Designing a nanobody against YtxJ

The target is the bacillithiol system redox-active protein YtxJ from Chitinophagia: MKWTPLQSMEQLNEIVTNSGTSTALLFKHSTRCSISTVALERLNKSSLSDRVPAYLLDLLSYREISNAIATRLQVPHESPQVLLIKNGECFYDESHLSITVEDIEKTLDKN

The starting nanobody, numbered sequentially along its chain, is: EVKLVESGGGLVQPGGSLRLSCAASGSIVDFSYDGWYRQTPGKQRDLVADIHTGGRPNYGDSVKGRFTISRDNTKNTVYLQMNSLKPEDTAVYYCYGEDHDDDAYWGQGTQVTVSS

The predicted pose of the binder on its target:
């Protein structure tokens, strides 16, 4: 699994604008939460970044970006949270230990 | 200081029922997320059930239809009703809460043992 750090609003704007051509994966990670660490470990053991660009947000360090994700994509905030974005819209999100690689792969297969 | 305290664990026979409770001690805290997780030795914690503010309950596949999570806002208490218990439900059960600032709170755990 290869992560691109999401650390600027410009990056978020590009992800939302460019998502009309391909799906992007965003993971909102809390560095102080053991549930978020378990979810990150699940994703790290996967090859999901071979299928879609994958972005990692440290939501405690970049609170403004975390808030903008919820507002612009109209998805209630969760910590941790994984989102799949295509055509400027979030079509899949999941949180906490409901986050599984299997569900993400199934969702990518249907979209 | 806010602490989450579980109660209601114990030894029960297969097919039996238990009701776990989780209460916040200290300051009153308005949680945006409440959950029950469980852990067996040598394994990671697994989701049992959770509730988001204003959301429907969600359940792990192995407990769906047998367990019910609920919240009593007047008592600031979260419950896990466990029916039709099986030996594979034997674990330490942890309550978990998040406030609106994403601060996380864990209980110390309560043992549930399902055995003849």
């Amino acid at each position: 699994m290869k992560w691109t750090p999401l650390q600027s609003m410009e990056q978020l704007n590009e992800i939302v604008t460019n998502s009309g051509t391909s799906t992007a994966l965003l993971f909102k990670h809390s560095t102080r939460c053991s549930i978020s660490t378990v979810a990150l470990e699940r994703l790290n053991k996967s090859s999901l970044s071979d299928r879609v660009p994958a972005y990692l947000l440290d939501l405690l360090s970049y609170r403004e970006i975390s808030n903008a994700i919820a507002t612009r994509l109209q998805v209630p905030h969760e910590s941790p949270q994984v989102l799949l974005i295509k055509n400027g819209e979030c079509f899949y999100d999941e949180s906490h230990l409901s986050i599984t690689v299997e569900d993400i792969e199934k969702t990518l297969d249907k979209n | 200081e806010v602490k989450l305290v579980e109660s209601g664990g114990g030894l029960v026979q297969p097919g039996g029922s238990l009701r776990l409770s989780c209460a916040a001690s200290g300051s009153i805290v308005d949680f945006s997320y409440d959950g029950w997780y469980r852990q067996t030795p040598g394994k990671q914690r697994d989701l049992v059930a959770d509730i988001h503010t204003g959301g429907r309950p969600n359940y792990g596949d192995s407990v769906k239809g047998r367990f019910t999570i609920s919240r009593d806002n007047t008592k600031n208490t979260v419950y896990l009703q466990m029916n039709s218990l099986k030996p594979e439900d034997t674990a330490v059960y942890y309550c978990y809460g998040e406030d609106h600032d994403d601060d996380a709170y864990w209980g110390q755990g309560t043992q549930v043992t399902v055995s003849s």

All structures and binding outcomes here are computed predictions, not measurements.

Problem: Is the nanobody with Y33N, Y96W and E98G an improvement or a regression in binding?

Solution: A large predicted regression. Originally, binder Tyr33 rests against target His96, binder Glu98 hydrogen-bonds to that histidine, and binder Tyr96 lies on target Ile35. The variant cannot be placed reliably, so the cause is unclear. The starting design remains the parent, the best so far, on which the next round builds.

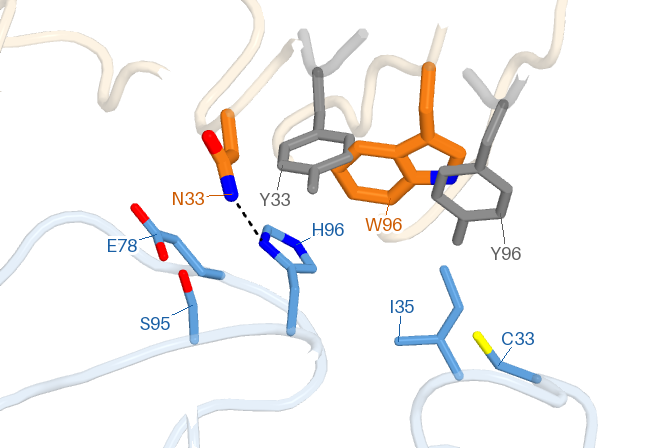
Y96W and Y33N near target Ile35 and His96, with old side chains gray, new ones orange and target residues blue. Dashes in these pictures mark polar contacts in a single prediction; the description keeps to bonds found in a majority of the models.

Problem: True or false: N58I with D102Q strengthens binding?

Solution: False; predicted binding gets much weaker. In the parent, Asn58 grazes target Ser98, while binder Asp102 forms a salt bridge with target Arg63 and a hydrogen bond with target His77. No dependable complex emerges, but losing the aspartate's charge is a plausible cost.

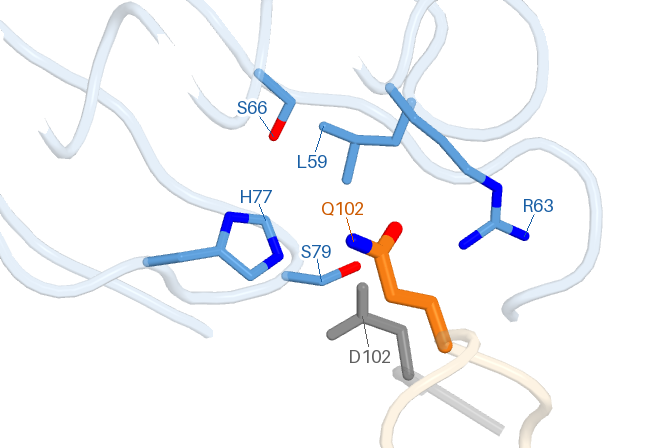
D102Q near target Arg63, His77 and Ser79.

Problem: Could F31L, H52N and E98Q boost affinity?

Solution: Yes, they are predicted to. Binder Gln98 keeps the hydrogen bond to target His96 and adds one to the backbone of target Ser79, plausibly because an amide can donate hydrogen bonds where glutamate cannot. Binder Asn52 gives up the histidine's bond to target Glu78, but neighbouring Thr53 now nestles against that glutamate and bonds to it through backbone and side chain. Binder position 31 makes no lasting contact either way. All three substitutions carry forward.

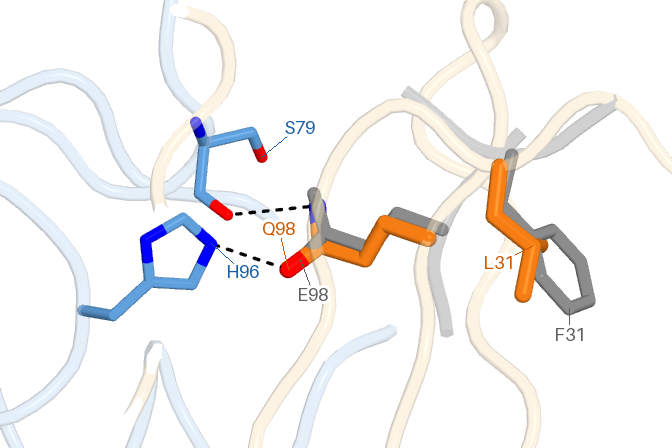
E98Q and F31L, with target Ser79 and His96.

Problem: N52E, T53I and D102N: good idea or bad idea for binding?

Solution: Bad idea; predicted binding drops sharply, and the model finds no convincing arrangement. The substitutions put an acid near target Glu78, remove the binder's Thr53 hydroxyl beside it, and neutralize the partner of target Arg63. Any of these could contribute.

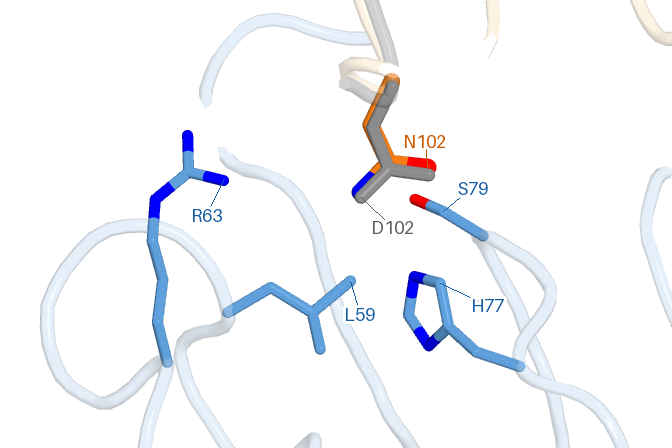
D102N beside target Arg63, His77 and Ser79.

Problem: What is the effect of Y33S, N52D and Y96W on binding?

Solution: Negative, by prediction. Binder Trp96 reaches target Ile35 and His96, and binder Asp50 gains a hydrogen bond to that histidine. However, the binder's small Ser33 hardly reaches the histidine and its Gln98 stops bonding to it. Binder Asp52 also brings negative charge close to target Glu78. Repulsion and lost contacts may outweigh the gains.

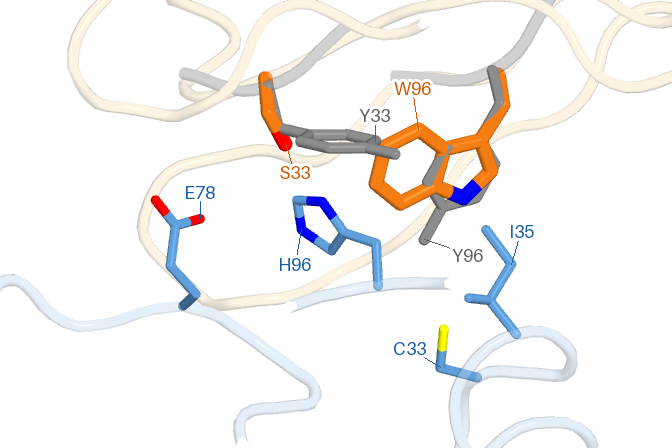
Y96W and Y33S, with target Ile35, Glu78 and His96.

Problem: What do N58R and Y96F do to the interaction?

Solution: They tighten it in the model. Binder Asn58 only brushes target Glu94 and Ser98; the longer, positive arginine forms a salt bridge with Glu94, hydrogen-bonds to target Ser95 and lies against Ser98. Binder Phe96 still covers target Ile35, a nonpolar contact that needs no hydroxyl. Elsewhere, binder Asp46 pairs with target Arg42, while binder Asp103 releases target Arg32. Both substitutions join the parent.

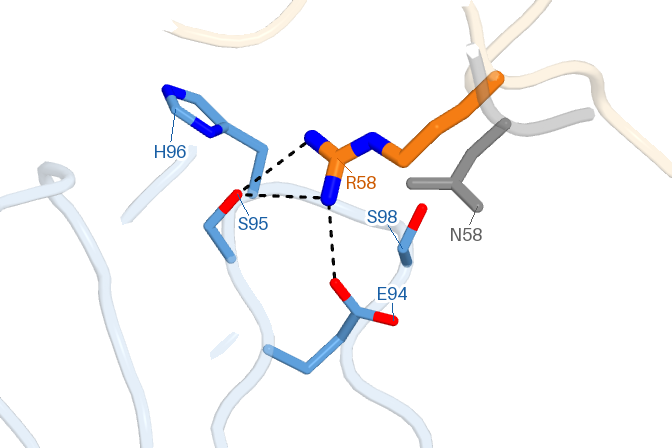
N58R among target Glu94, Ser95, His96 and Ser98.

Problem: Is the R58W, D101A variant an improvement or a regression over the parent?

Solution: A large regression in predicted binding. Binder Trp58 still touches target Ser98 but loses the links to target Glu94 and Ser95, and the binder's Asp46 salt bridge also goes. Binder position 101 holds target Arg63 through its backbone, which alanine preserves, so losing the arginine seems the likelier cause.

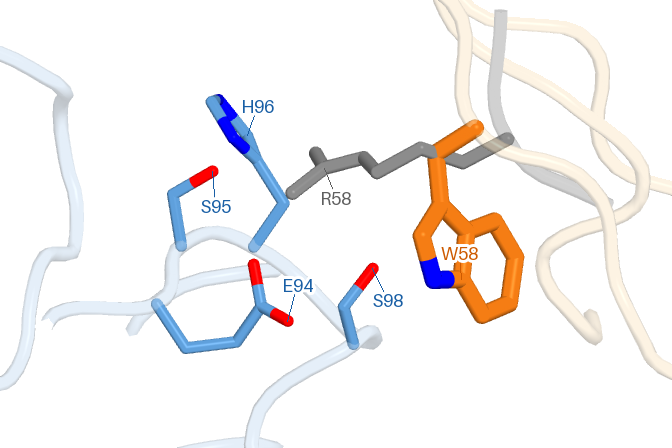
R58W near target Glu94, Ser95 and Ser98.

Problem: True or false: Y33W, R58Y and Q98T strengthen binding?

Solution: False; computed binding is far weaker, with no trustworthy placement. Tyrosine lacks the charge that pairs with target Glu94, threonine may be too short to link target Ser79 and His96, and tryptophan may crowd that histidine.

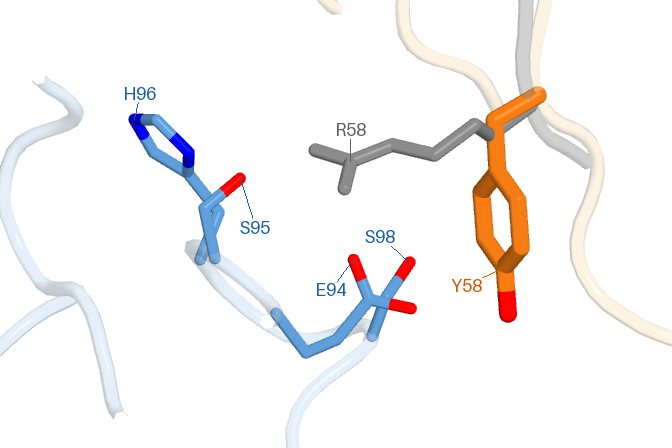
R58Y, laid onto the parent's pose, near target Glu94, Ser95 and Ser98.

Problem: Could Y33S, T53R and A104T boost affinity?

Solution: No, they are expected to reduce it. Binder Arg53 trades threonine's side-chain hydrogen bond for a salt bridge with target Glu78, and binder Thr104 settles against target Cys33. Yet binder Ser33 loses most contact with target His96, binder Arg58 lets go of target Ser95, and the binder's Asp46 salt bridge disappears. The new contacts apparently do not cover these losses.

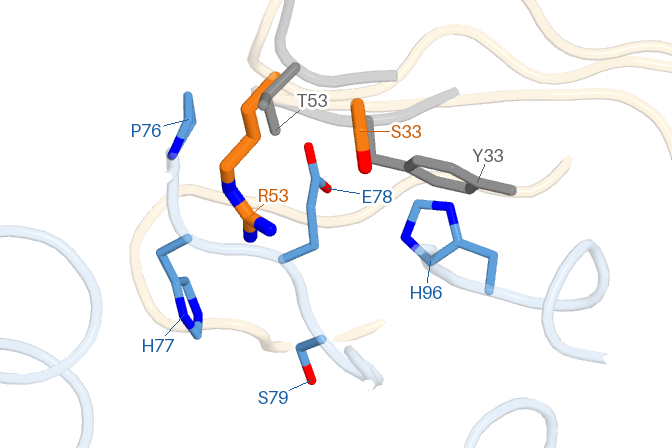
T53R and Y33S, with target His77, Glu78 and His96.

Problem: Y33L, G54T and D102S: good idea or bad idea?

Solution: Bad idea; predicted affinity falls steeply, and the bound arrangement is uncertain. The binder loses its ring against target His96 and its charge opposite target Arg63, and adds bulk where glycine skims target Glu78. Their separate effects are unknown.

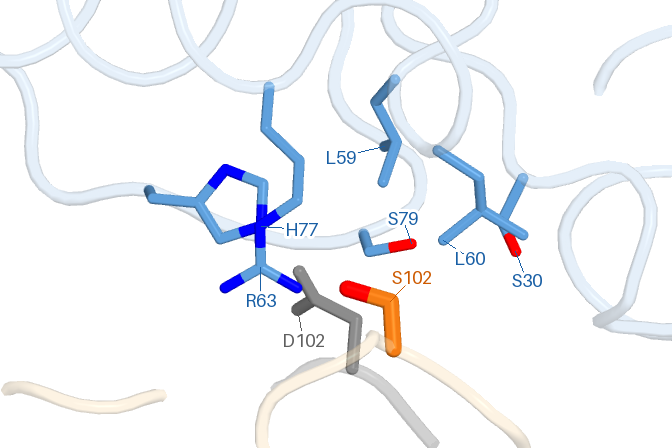
D102S near target Arg63, His77 and Ser79.

Problem: How do F96I and Q98Y affect binding?

Solution: Negatively, and the predicted loss is large. Binder Ile96 still meets target Ile35. Binder Tyr98 presses against target Cys33, Ser79 and His96 but makes none of glutamine's hydrogen bonds. Other polar contacts come and go, but the result suggests that bulk cannot replace well-placed hydrogen bonding here.

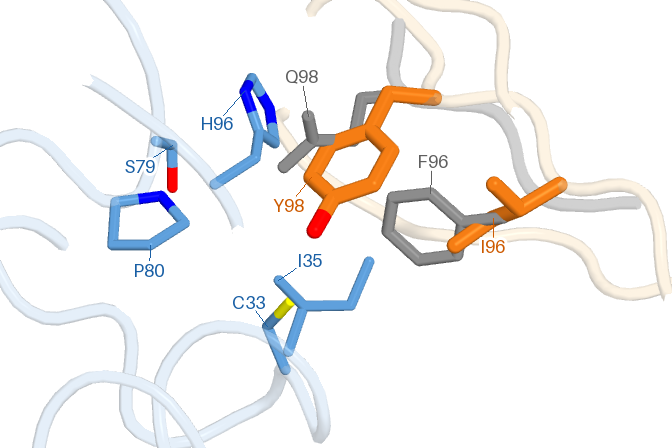
Q98Y and F96I, with target Cys33, Ile35, Ser79 and His96.

Problem: What do D34A, D101A and A104N do to the interaction?

Solution: They are predicted to tighten it. Where alanine only grazes target Cys33, binder Asn104 rests against it and hydrogen-bonds to the backbone of target Arg32. Binder Ala101 keeps the backbone bond to target Arg63, and binder position 34 has no stable contact before or after. Binder Asn52 now sits against target Glu78 and binder Arg58 bonds to target His96, although the binder's Asp46 salt bridge is lost. The new amide may help, but no substitution is tested alone. All three carry forward.

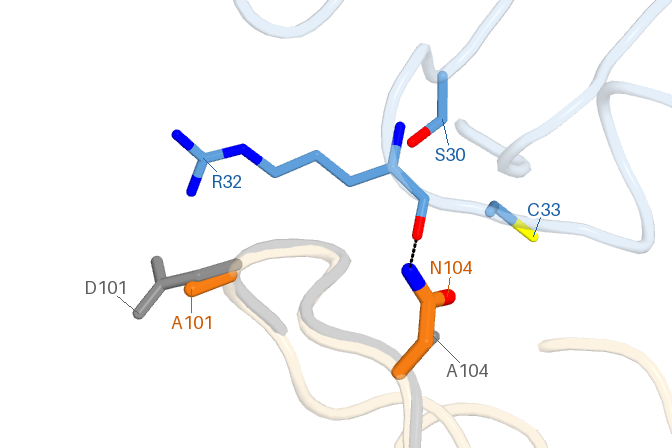
A104N and D101A, with target Ser30, Arg32 and Cys33.

Problem: Are G54S, F96H and D102S together an improvement or a regression?

Solution: A regression in predicted binding. Binder Ser102 keeps a hydrogen bond to target His77 but has no salt bridge with target Arg63. The binder's more polar His96 scarcely meets target Ile35, and its Ser54 only skims target Pro76 and Glu78. Lost charge pairing and poorer nonpolar contact probably both matter.

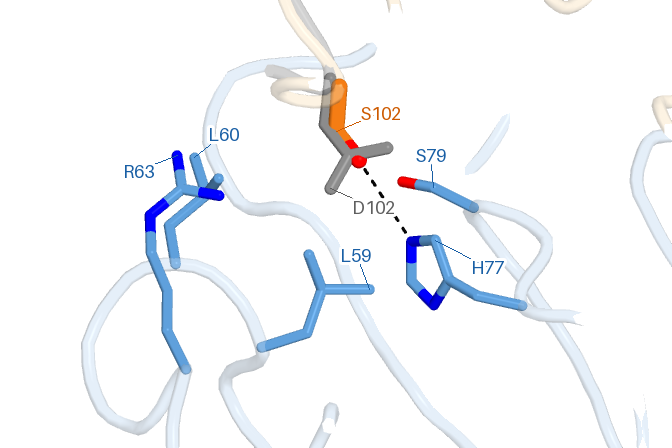
D102S with target Leu59, Arg63, His77 and Ser79.

Problem: True or false: T53S, A101E and N104G strengthen binding?

Solution: False; modelled binding weakens. Binder Ser53 still bonds to target Glu78 but loses threonine's close fit there and its bond to the backbone of target His77. Binder Gly104 gives up target Arg32 and Cys33, while binder Glu101 adds nothing to the existing backbone bond with target Arg63. The smaller side chains seem to leave useful contacts unmade.

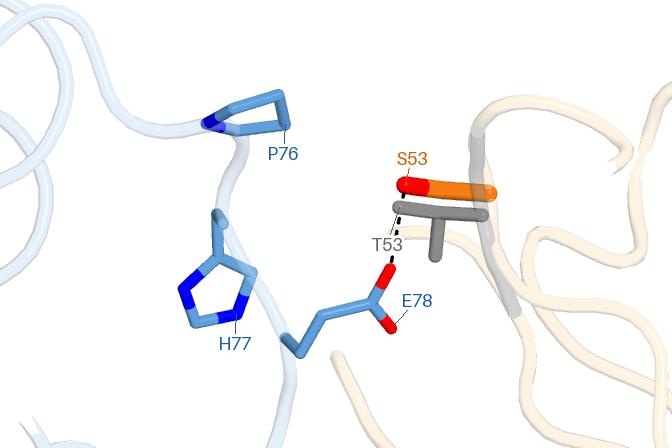
T53S beside target Pro76, His77 and Glu78.

Problem: Could Y33L, R58Y and N104L boost affinity?

Solution: No, they are predicted to reduce it greatly, and no reliable complex results. The parent uses these positions for a ring against target His96, a charge opposite target Glu94 and a hydrogen bond to target Arg32. Each replacement lacks the corresponding chemistry, which may explain the loss.

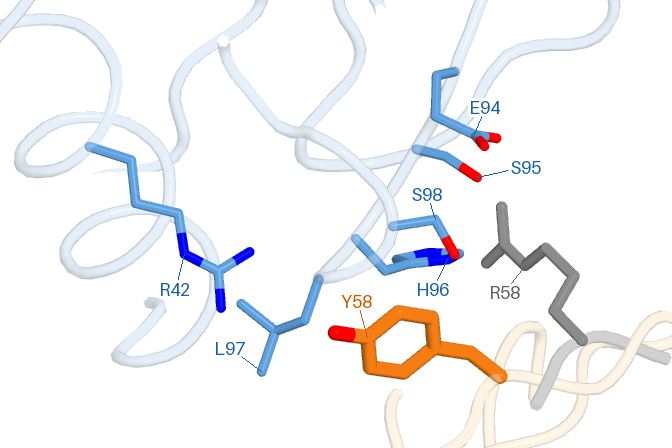
R58Y near target Glu94, Ser95, His96 and Ser98.

Problem: R58I with Q98H: good idea or bad idea?

Solution: Bad idea; predicted binding drops a long way, leaving the binder's placement unresolved. Isoleucine cannot reproduce arginine's polar links to target Glu94, Ser95 and His96. Histidine can hydrogen-bond, but its rigid ring may not match glutamine's reach to target Ser79 and His96.

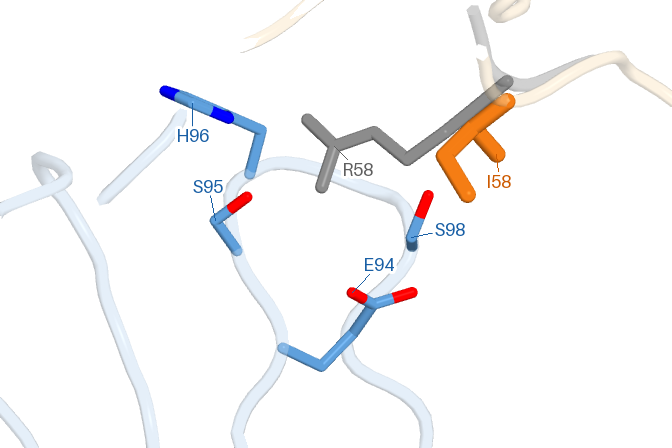
R58I near target Glu94, Ser95 and His96.

Problem: What is the effect of T53S, R58G and F96L?

Solution: Negative, strongly so in the prediction. Binder Gly58 loses all of arginine's hold on the target strand around Glu94. Binder Ser53 again loses its snug fit against target Glu78, while binder Leu96 still contacts target Ile35. Binder Ala101 also releases target Arg63, hinting that the disturbance spreads across the interface.

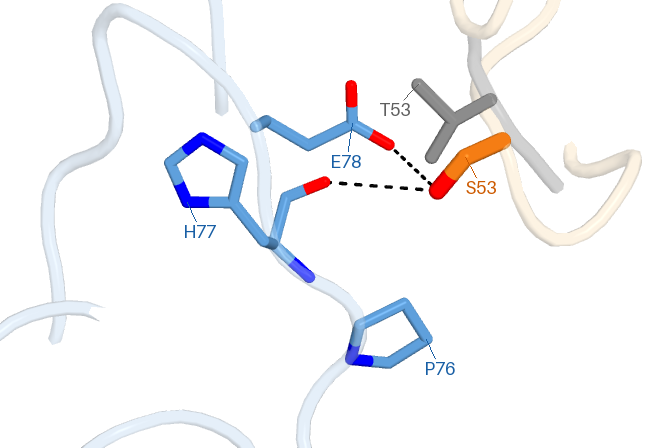
T53S with target Pro76, His77 and Glu78.

Problem: What do Y33F, N52K and N104S do to the interaction?

Solution: They loosen it greatly in the model. Binder Lys52 gains a salt bridge with target Glu78, but binder Thr53 loses its hydrogen bonds to target His77 and Glu78. Binder Phe33 stays against target His96, while binder Ser104 loses the bond to target Arg32. The lysine may gain its partner at the expense of a more valuable network.

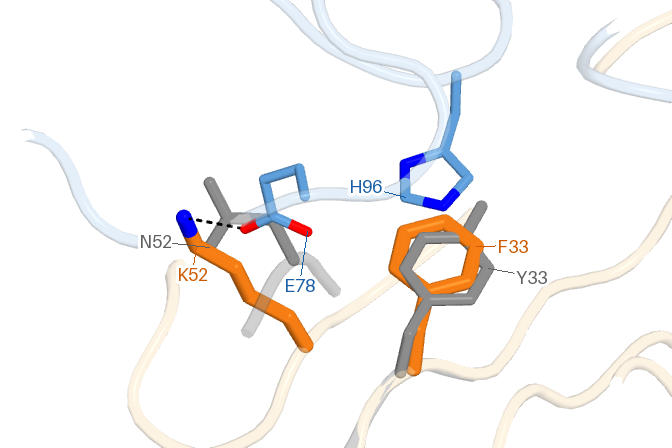
N52K and Y33F, with target Glu78 and His96.

Problem: Is T53I with F96N an improvement or a regression?

Solution: A large predicted regression. Binder Ile53 still lies against target Glu78 and bonds through its own backbone, but without a hydroxyl it loses the other hydrogen bonds to target Glu78 and His77. Binder Asn96 touches target Ile35, though a polar amide probably suits that surface poorly. Binder Asn104 also loses its bond to target Arg32.

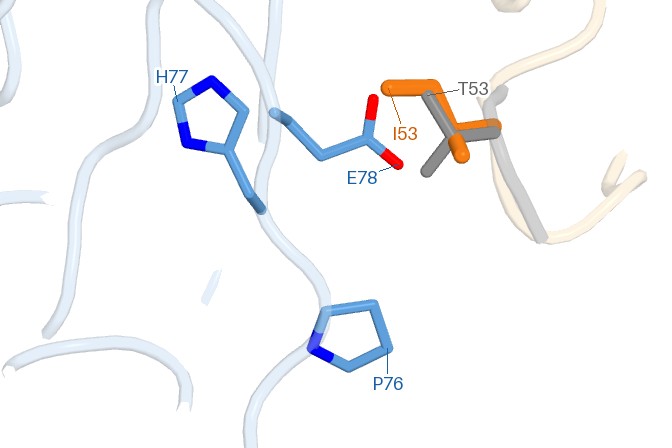
T53I beside target Pro76, His77 and Glu78.

The best design overall comes from round twelve and is predicted to bind far better than the start, with a confidently modelled interface. It carries F31L, D34A, H52N, N58R, Y96F, E98Q, D101A and A104N: EVKLVESGGGLVQPGGSLRLSCAASGSIVDLSYAGWYRQTPGKQRDLVADINTGGRPRYGDSVKGRFTISRDNTKNTVYLQMNSLKPEDTAVYYCFGQDHADDNYWGQGTQVTVSS

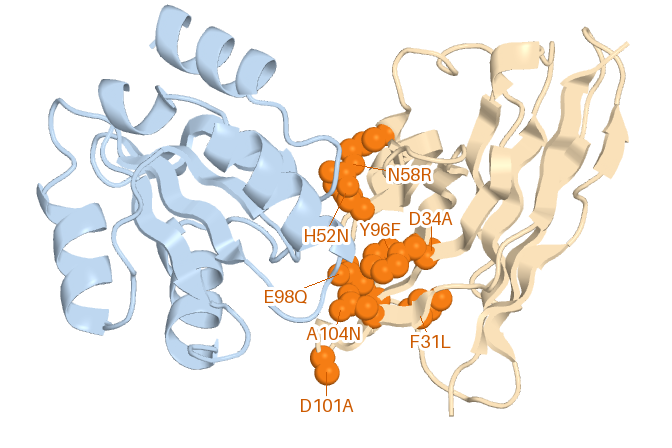
The whole final complex, with the target pale blue, the binder pale orange and side chains that differ from the start as orange spheres.

For this target, the predictions favor well-placed polar side chains around a nonpolar patch, although every substitution comes in a group, so individual roles are inferred. The preferred charges are binder Arg58 opposite target Glu94 and binder Asp102 opposite target Arg63. Binder position 53 suits threonine, which both fits and hydrogen-bonds at target His77 and Glu78, with a small neutral Asn52 beside it. Neutral amides suit binder positions 98 and 104: glutamine for target Ser79 and His96, asparagine for target Arg32 and Cys33. Binder Tyr33 covers target His96, while binder Phe96 and framework residues Tyr37, Leu47 and Trp106 cover target Ile35 and Leu97. Alanine suffices at binder position 101, which acts through its backbone.

The predictions disfavor removing either key charge, placing an acid beside target Glu78, setting a polar side chain on target Ile35, and trading hydrogen bonds for bulk. They also caution against a new salt bridge when established contacts are lost alongside it.